Sequence changes in a minibinder against a RidA family protein

The starting design was a minibinder of 67 residues, modelled against a RidA family protein from an unclassified member of the Acidobacteriota. All structures and binding effects described here were computed, and none was measured.

Target sequence: MAGGPITAPFSDAILVGNTLYLAGRIGIDPKTGKVPEKIEDEAKVLLDSEKEVLAQAGMTMDDLVYVQIACTDLSLFQKFNPIYASYFSTKDYPAREFIGAGSLLAGGHFELQAIAVKK

Starting binder sequence: SAGELERKFAGMRERARRFLAARGIEARFIVGPYATDNGFLVERLAALLATEEDREQLRRIFRDPNQ

The binder laid its strand alongside a strand of the target, with binder R28 and I30 making backbone hydrogen bonds to target D12, A13 and L15. In the following loop, binder A35 made a backbone hydrogen bond to target D12, while binder T36 and D37 paired with the backbone of target G24. The binder's second helix placed F40, L41, R44, L45 and L48 over a largely hydrophobic target surface that included I14, V16, Y21, Y66 and I115. From the first helix, binder F9 reached target A8 and P9.

Each variant was made from the template, meaning the best design up to that point, and was compared with it. Mutations always refer to the binder.

1. Y34P left predicted affinity about the same. In this model the loop tyrosine only grazed the target, as did the proline. Nearby, binder P33 gained a backbone hydrogen bond to target R25, and contact with target F10 passed from binder A35 and N38 to E6 and V31. Gains and losses may have cancelled, and the template was kept.

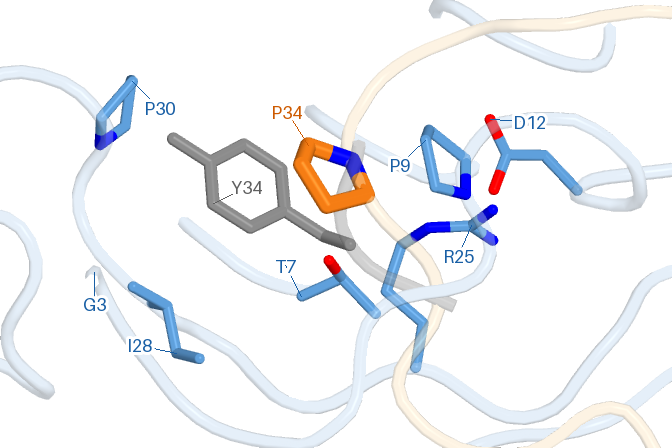
Y34P near target P9, D12 and R25, with the old side chain in gray, the new one in orange and target residues in blue. Each close-up shows one of several predicted models, with close polar atoms joined by dashes; a bond that most other predictions lack is treated as absent in the text.

2. F9N came out level with the template in the prediction. The phenylalanine in the first helix had rested against target A8 and P9, whereas the asparagine hydrogen-bonded to the backbone of target I6 and A8. Polar contacts apparently compensated for the lost nonpolar ones without adding more.

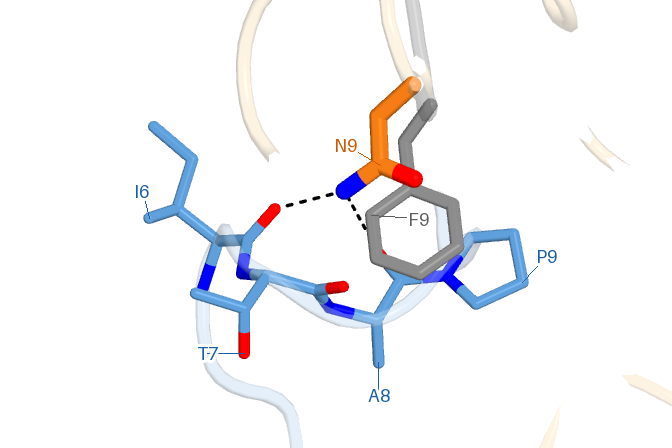
F9N beside target I6, T7, A8 and P9.

3. With R13K, predicted affinity decreased. Both side chains at this first-helix position were positively charged and made only marginal contact with target S11. Elsewhere, binder A35 lost contact with target F10 and binder Y34 met target P30. The direct contacts did not explain the decrease.

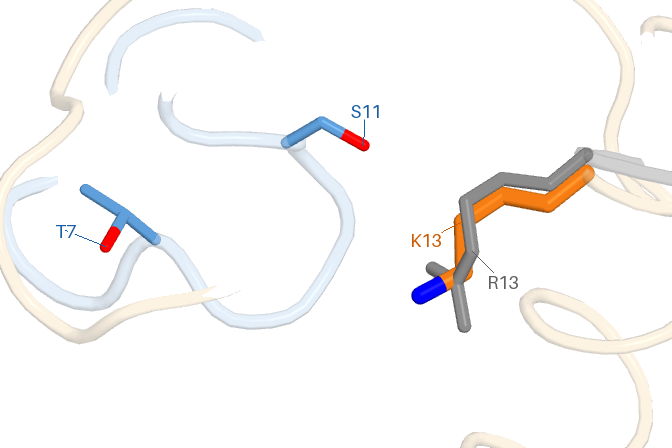
R13K near target T7 and S11.

4. E26N made no appreciable difference to predicted affinity. Glutamate and asparagine alike lay at the fringe of the interface, in a loop passing target L15, V16 and G17. The negative charge seemed to matter little there.

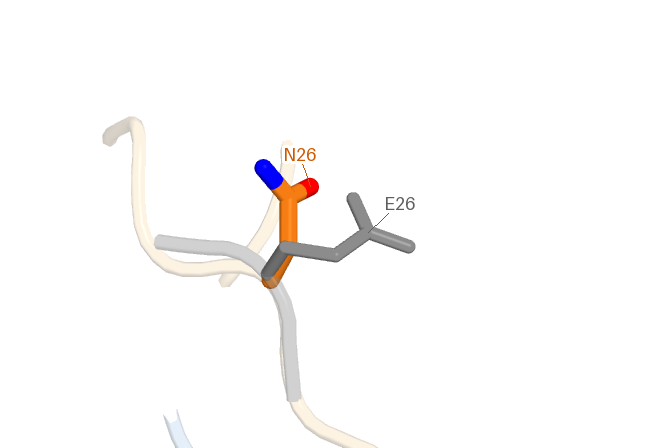
E26N, with no target residue close enough to be drawn.

5. V31Y was computed to be unfavorable. The valine on the binder's strand had only brushed target D12, while the tyrosine lay against target S11. The added contact therefore brought no benefit. Valine's branched side chain suits a strand, and losing it may have cost more than the ring supplied.

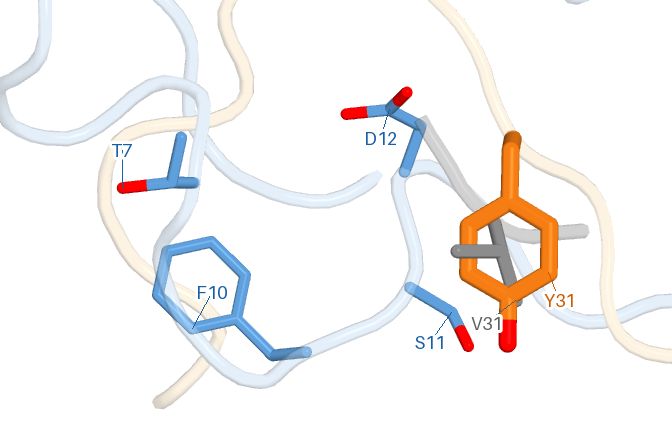
V31Y beside target F10, S11 and D12.

6. Predicted affinity held steady with F40Y. The phenylalanine on the second helix had contacted target Y66, Q113 and I115, whereas the tyrosine lay against target G24 and Q113. Binder R44 took up contact with target I115 and hydrogen-bonded to target Q113, and binder N38 bonded to the backbone of target S11. These adjustments may have offset the shift of the ring.

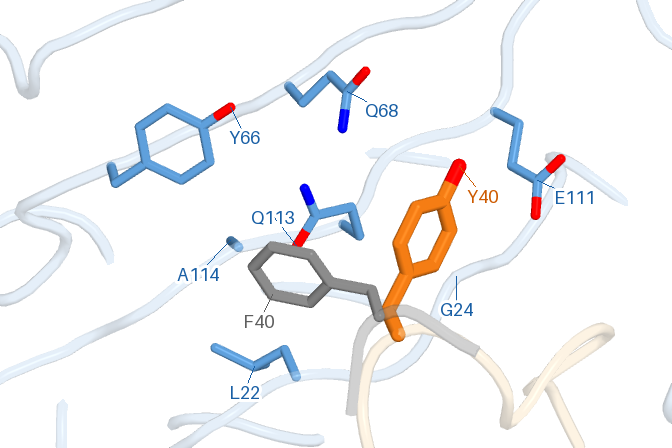
F40Y among target G24, Y66 and Q113.

7. F40N was also computed to be neutral. Asparagine gave up the ring's packing but hydrogen-bonded to target Q113 and the backbone of target L22, while binder R44 again covered target I115. This site offered both polar and nonpolar partners, which probably explains why it accepted such different side chains. The template retained F40.

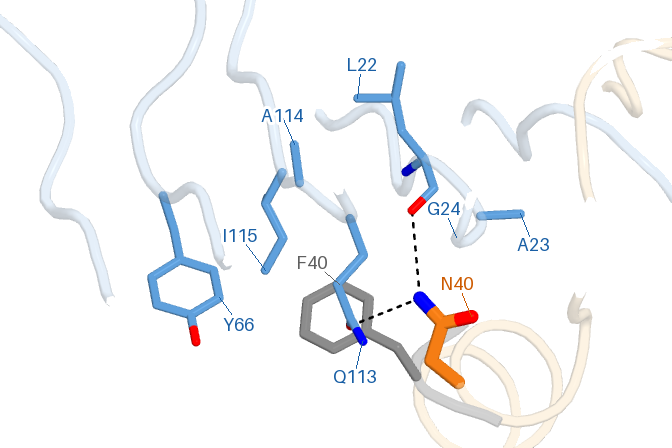
F40N among target L22, Y66, Q113 and I115.

8. A35P came out behind in the prediction. The loop alanine had touched target F10 and made a backbone hydrogen bond to target D12. Proline, which has no amide hydrogen to donate, kept neither interaction. Binder T36 also moved from target G24 and I26 toward target S11 and D12, suggesting that the rigid ring had displaced the loop.

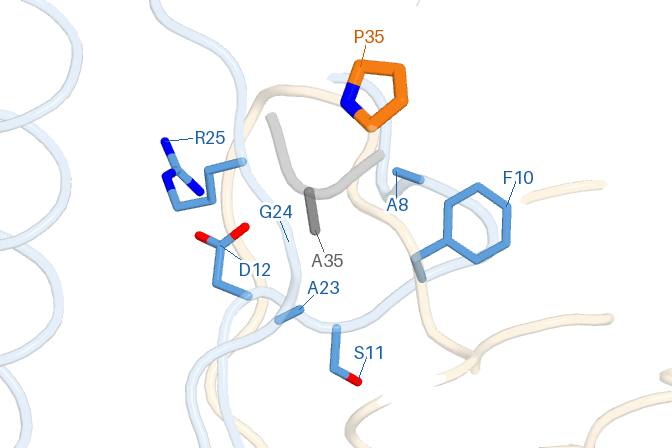
A35P near target A8, F10, D12 and G24.

9. F9L increased predicted affinity and became the new template. Leucine kept the contact with target P9 but gave up the one with target A8, so the gain did not come from a broader contact here. Leucine favors helices more than phenylalanine or asparagine does, and it may have combined that preference with a good nonpolar fit against the proline.

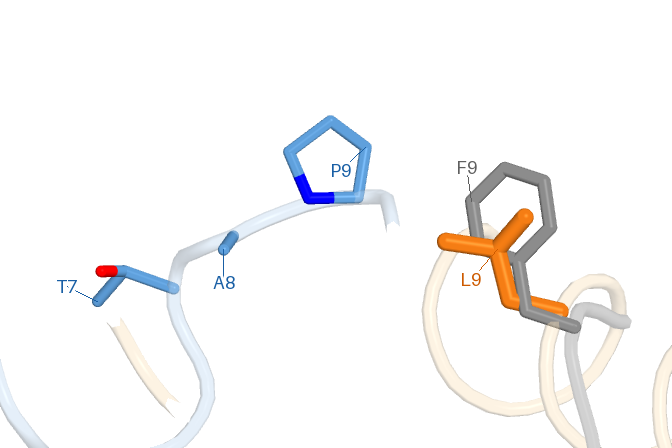
F9L beside target T7, A8 and P9.

10. Predicted affinity fell sharply with A35V. The valine pressed against target D12, but the alanine's backbone hydrogen bond to that residue and its contact with target F10 disappeared. Binder Y34, which in the current template hydrogen-bonded to target D12 and lay against target D12 and E52, lost those interactions too. As with proline, a bulkier residue seemed incompatible with the close approach of this loop.

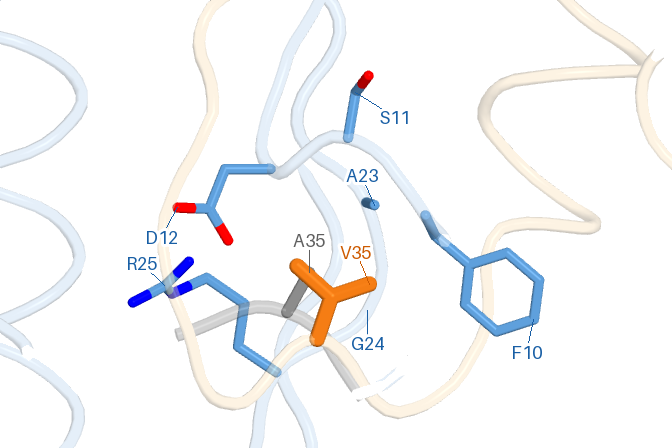
A35V among target F10, S11, D12 and G24.

11. The pair E6I and R44I was far inferior by the score. Binder E6, in the first helix, had made no consistent target contact, while R44, in the second, had rested against target Y21. The variant could not be placed reliably on the target. Losing the long arginine may have mattered, as may exchanging charged residues for hydrophobic ones, but the mutations were not tested separately.

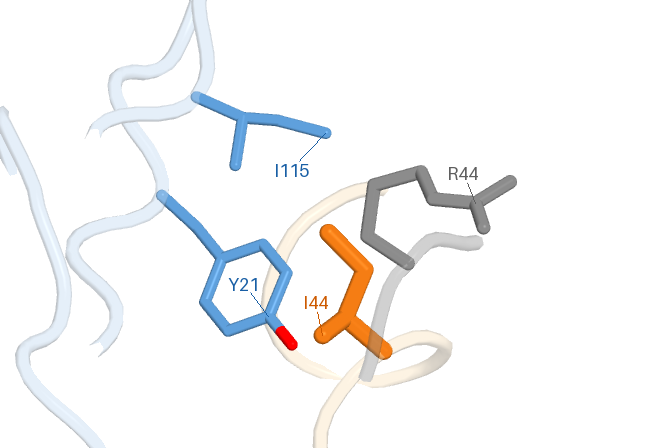
R44I near target Y21 and I115.

12. N38Q and F62W together came out ahead in the prediction, and both entered the template. On the second helix, glutamine preserved the asparagine's contact with target F10 and added a hydrogen bond to the backbone of target S11. On the third, tryptophan settled against target I14, which phenylalanine had scarcely reached. Binder E6 and V31 also gained contact with target P9, and binder L9 with target F10, although binder G32 lost its hydrogen bond to target D12. Longer reach plausibly helped, but neither mutation could be credited alone.

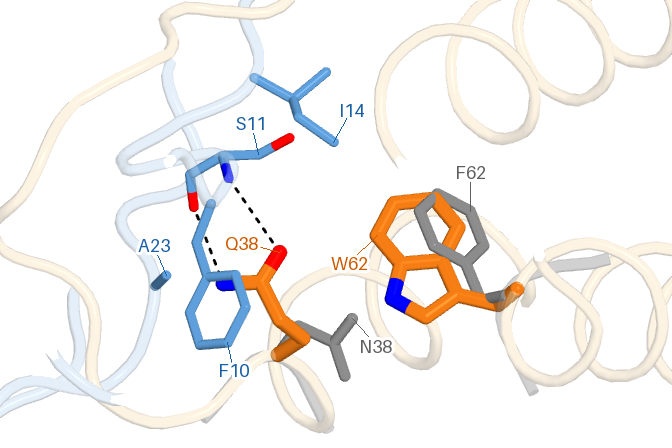
N38Q and F62W with target F10, S11, I14 and A23.

13. Combining R13E with I30A caused a large fall in predicted affinity. In this template, binder R13 hydrogen-bonded to the backbone of target P9. Binder I30 paired with the target strand while its side chain contacted target A13, Q56 and A57. The variant had no dependable modelled position. Glutamate cannot donate arginine's hydrogen bonds, and alanine would leave the isoleucine's space largely empty, so either change could have been responsible.

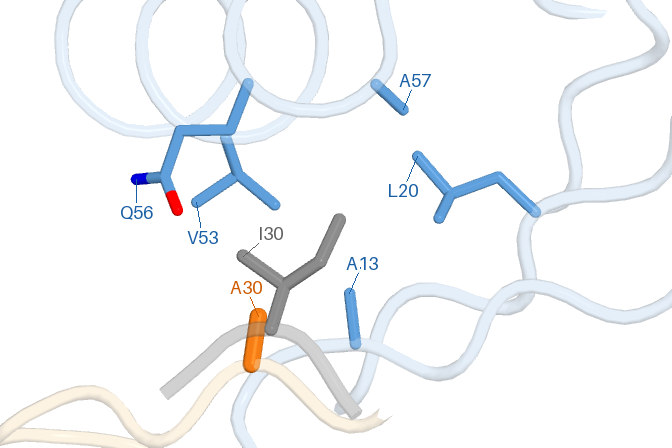
I30A near target A13, V53, Q56 and A57.

14. A27L with D37V was computed to be strongly unfavorable. Binder A27 had sat in a loop just skirting target I14, L15 and V16. Binder D37 had paired with the backbone of target G24, close to the like charge of target E111. Removing that charge might have been expected to help, yet the prediction found no convincing placement for the variant. Crowding by leucine or distortion of the loop by valine were both possible and could not be distinguished.

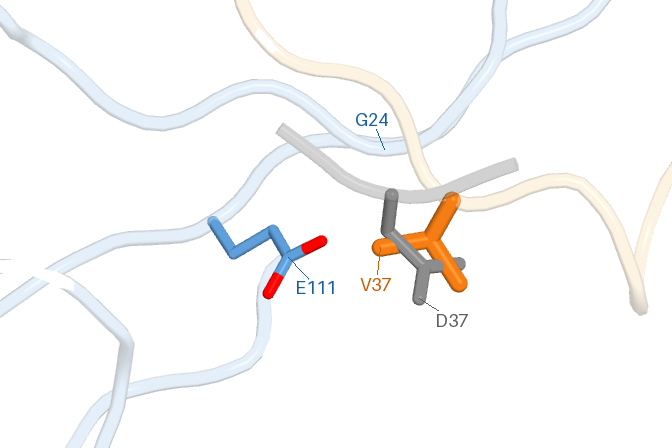
D37V near target G24 and E111.

15. Y34K lowered predicted affinity greatly. The tyrosine now lay against target D12, R25, S49, E52 and V53 and made a backbone hydrogen bond to target D12. Lysine made only glancing contacts despite the nearby acidic residues. Binder V31 also lost target P9, and new contacts from binder T36 and R44 did not compensate. Proline had been tolerated when the tyrosine was scarcely engaged, so the ring's value probably depended on how the template seated it.

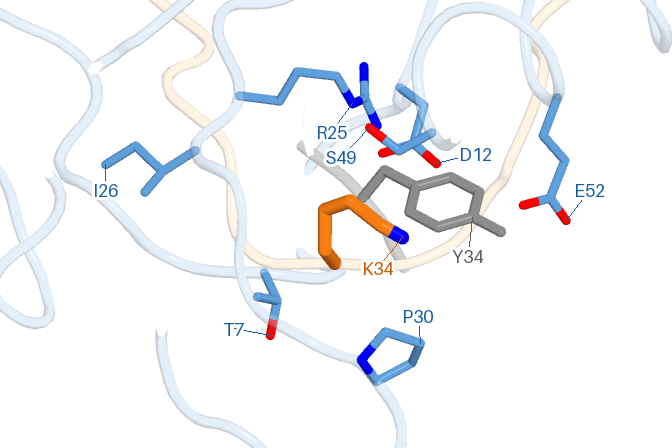
Y34K among target D12, R25, S49 and E52.

16. A35E together with T36I came out far behind in the prediction. The original loop residues had made backbone hydrogen bonds to target D12 and G24 and contacted target F10 and I26. Their replacements merely skimmed target G24 and R25. Glutamate added both bulk and a negative charge near target D12, consistent with the earlier losses on replacing A35, although T36I may also have contributed.

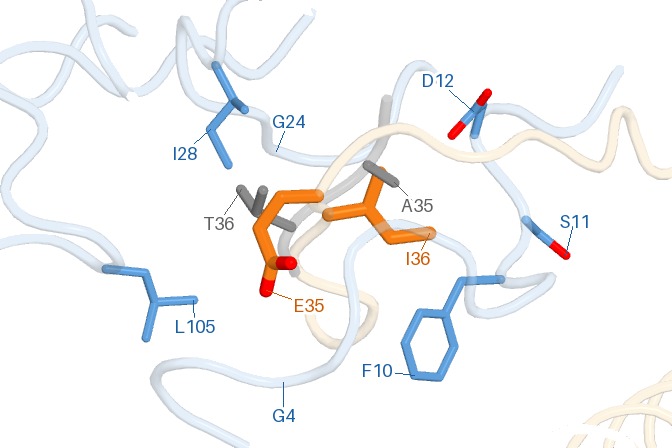
A35E and T36I near target F10, D12 and G24.

17. With E6R, predicted affinity rose, and the mutation was carried forward. Both glutamate and arginine lay against target P9 from the first helix, and no new hydrogen bond to the target appeared. The charge reversal may have improved the overall electrostatics, but the contacts did not reveal a cause.

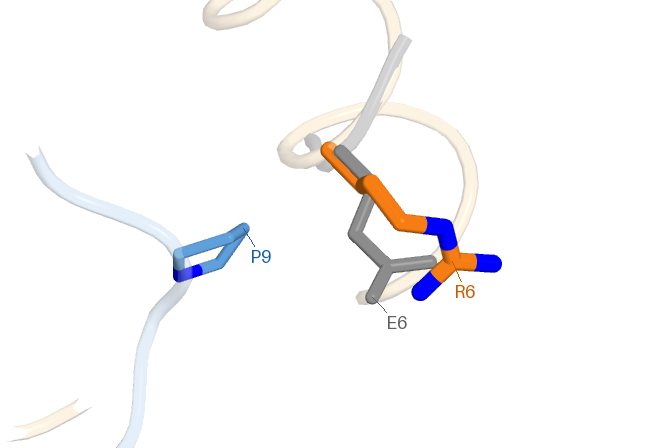
E6R beside target P9.

The best design overall carried E6R, F9L, N38Q and F62W. It was far superior to the starting design by the score, and its interface was predicted with confidence.

Final binder sequence: SAGELRRKLAGMRERARRFLAARGIEARFIVGPYATDQGFLVERLAALLATEEDREQLRRIWRDPNQ

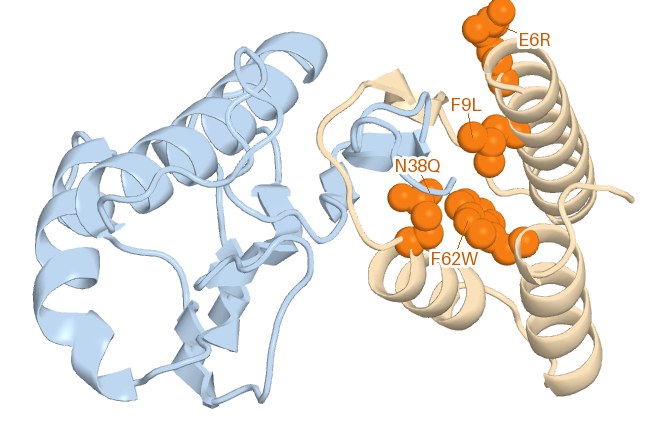
The final complex, with the target in pale blue, the binder in pale orange and the side chains that differ from the start as orange spheres.

For this target, the predictions favor a binder that pairs its backbone with the target stretch from F10 to L15 and then runs a loop closely past target D12 and G24. Binder R28, I30 and G32 provided the pairing, with the branched, nonpolar I30 also reaching target Q56 and A57. In the loop, the models favor a small alanine at binder position 35 and a tyrosine at 34 seated against target S49, E52 and V53. Binder T36 and D37 held target G24, though neither was mutated alone.

Around this core, the predictions favor leucine at binder position 9 and arginine at 6 against target P9, with arginine retained at 13. Glutamine at 38 and tryptophan at 62, reaching target S11 and I14, were favorable as a pair. Binder L41, L45 and L48, which were never varied, covered the hydrophobic surface around target I14 and V16, while binder positions 26 and 40 tolerated the polar replacements tried. The predictions argue against proline or added bulk at binder position 35, lysine at 13 or 34, and tyrosine at 31. They also advise caution in replacing binder I30, D37 or R44, each of which was changed only in a strongly unfavorable pair.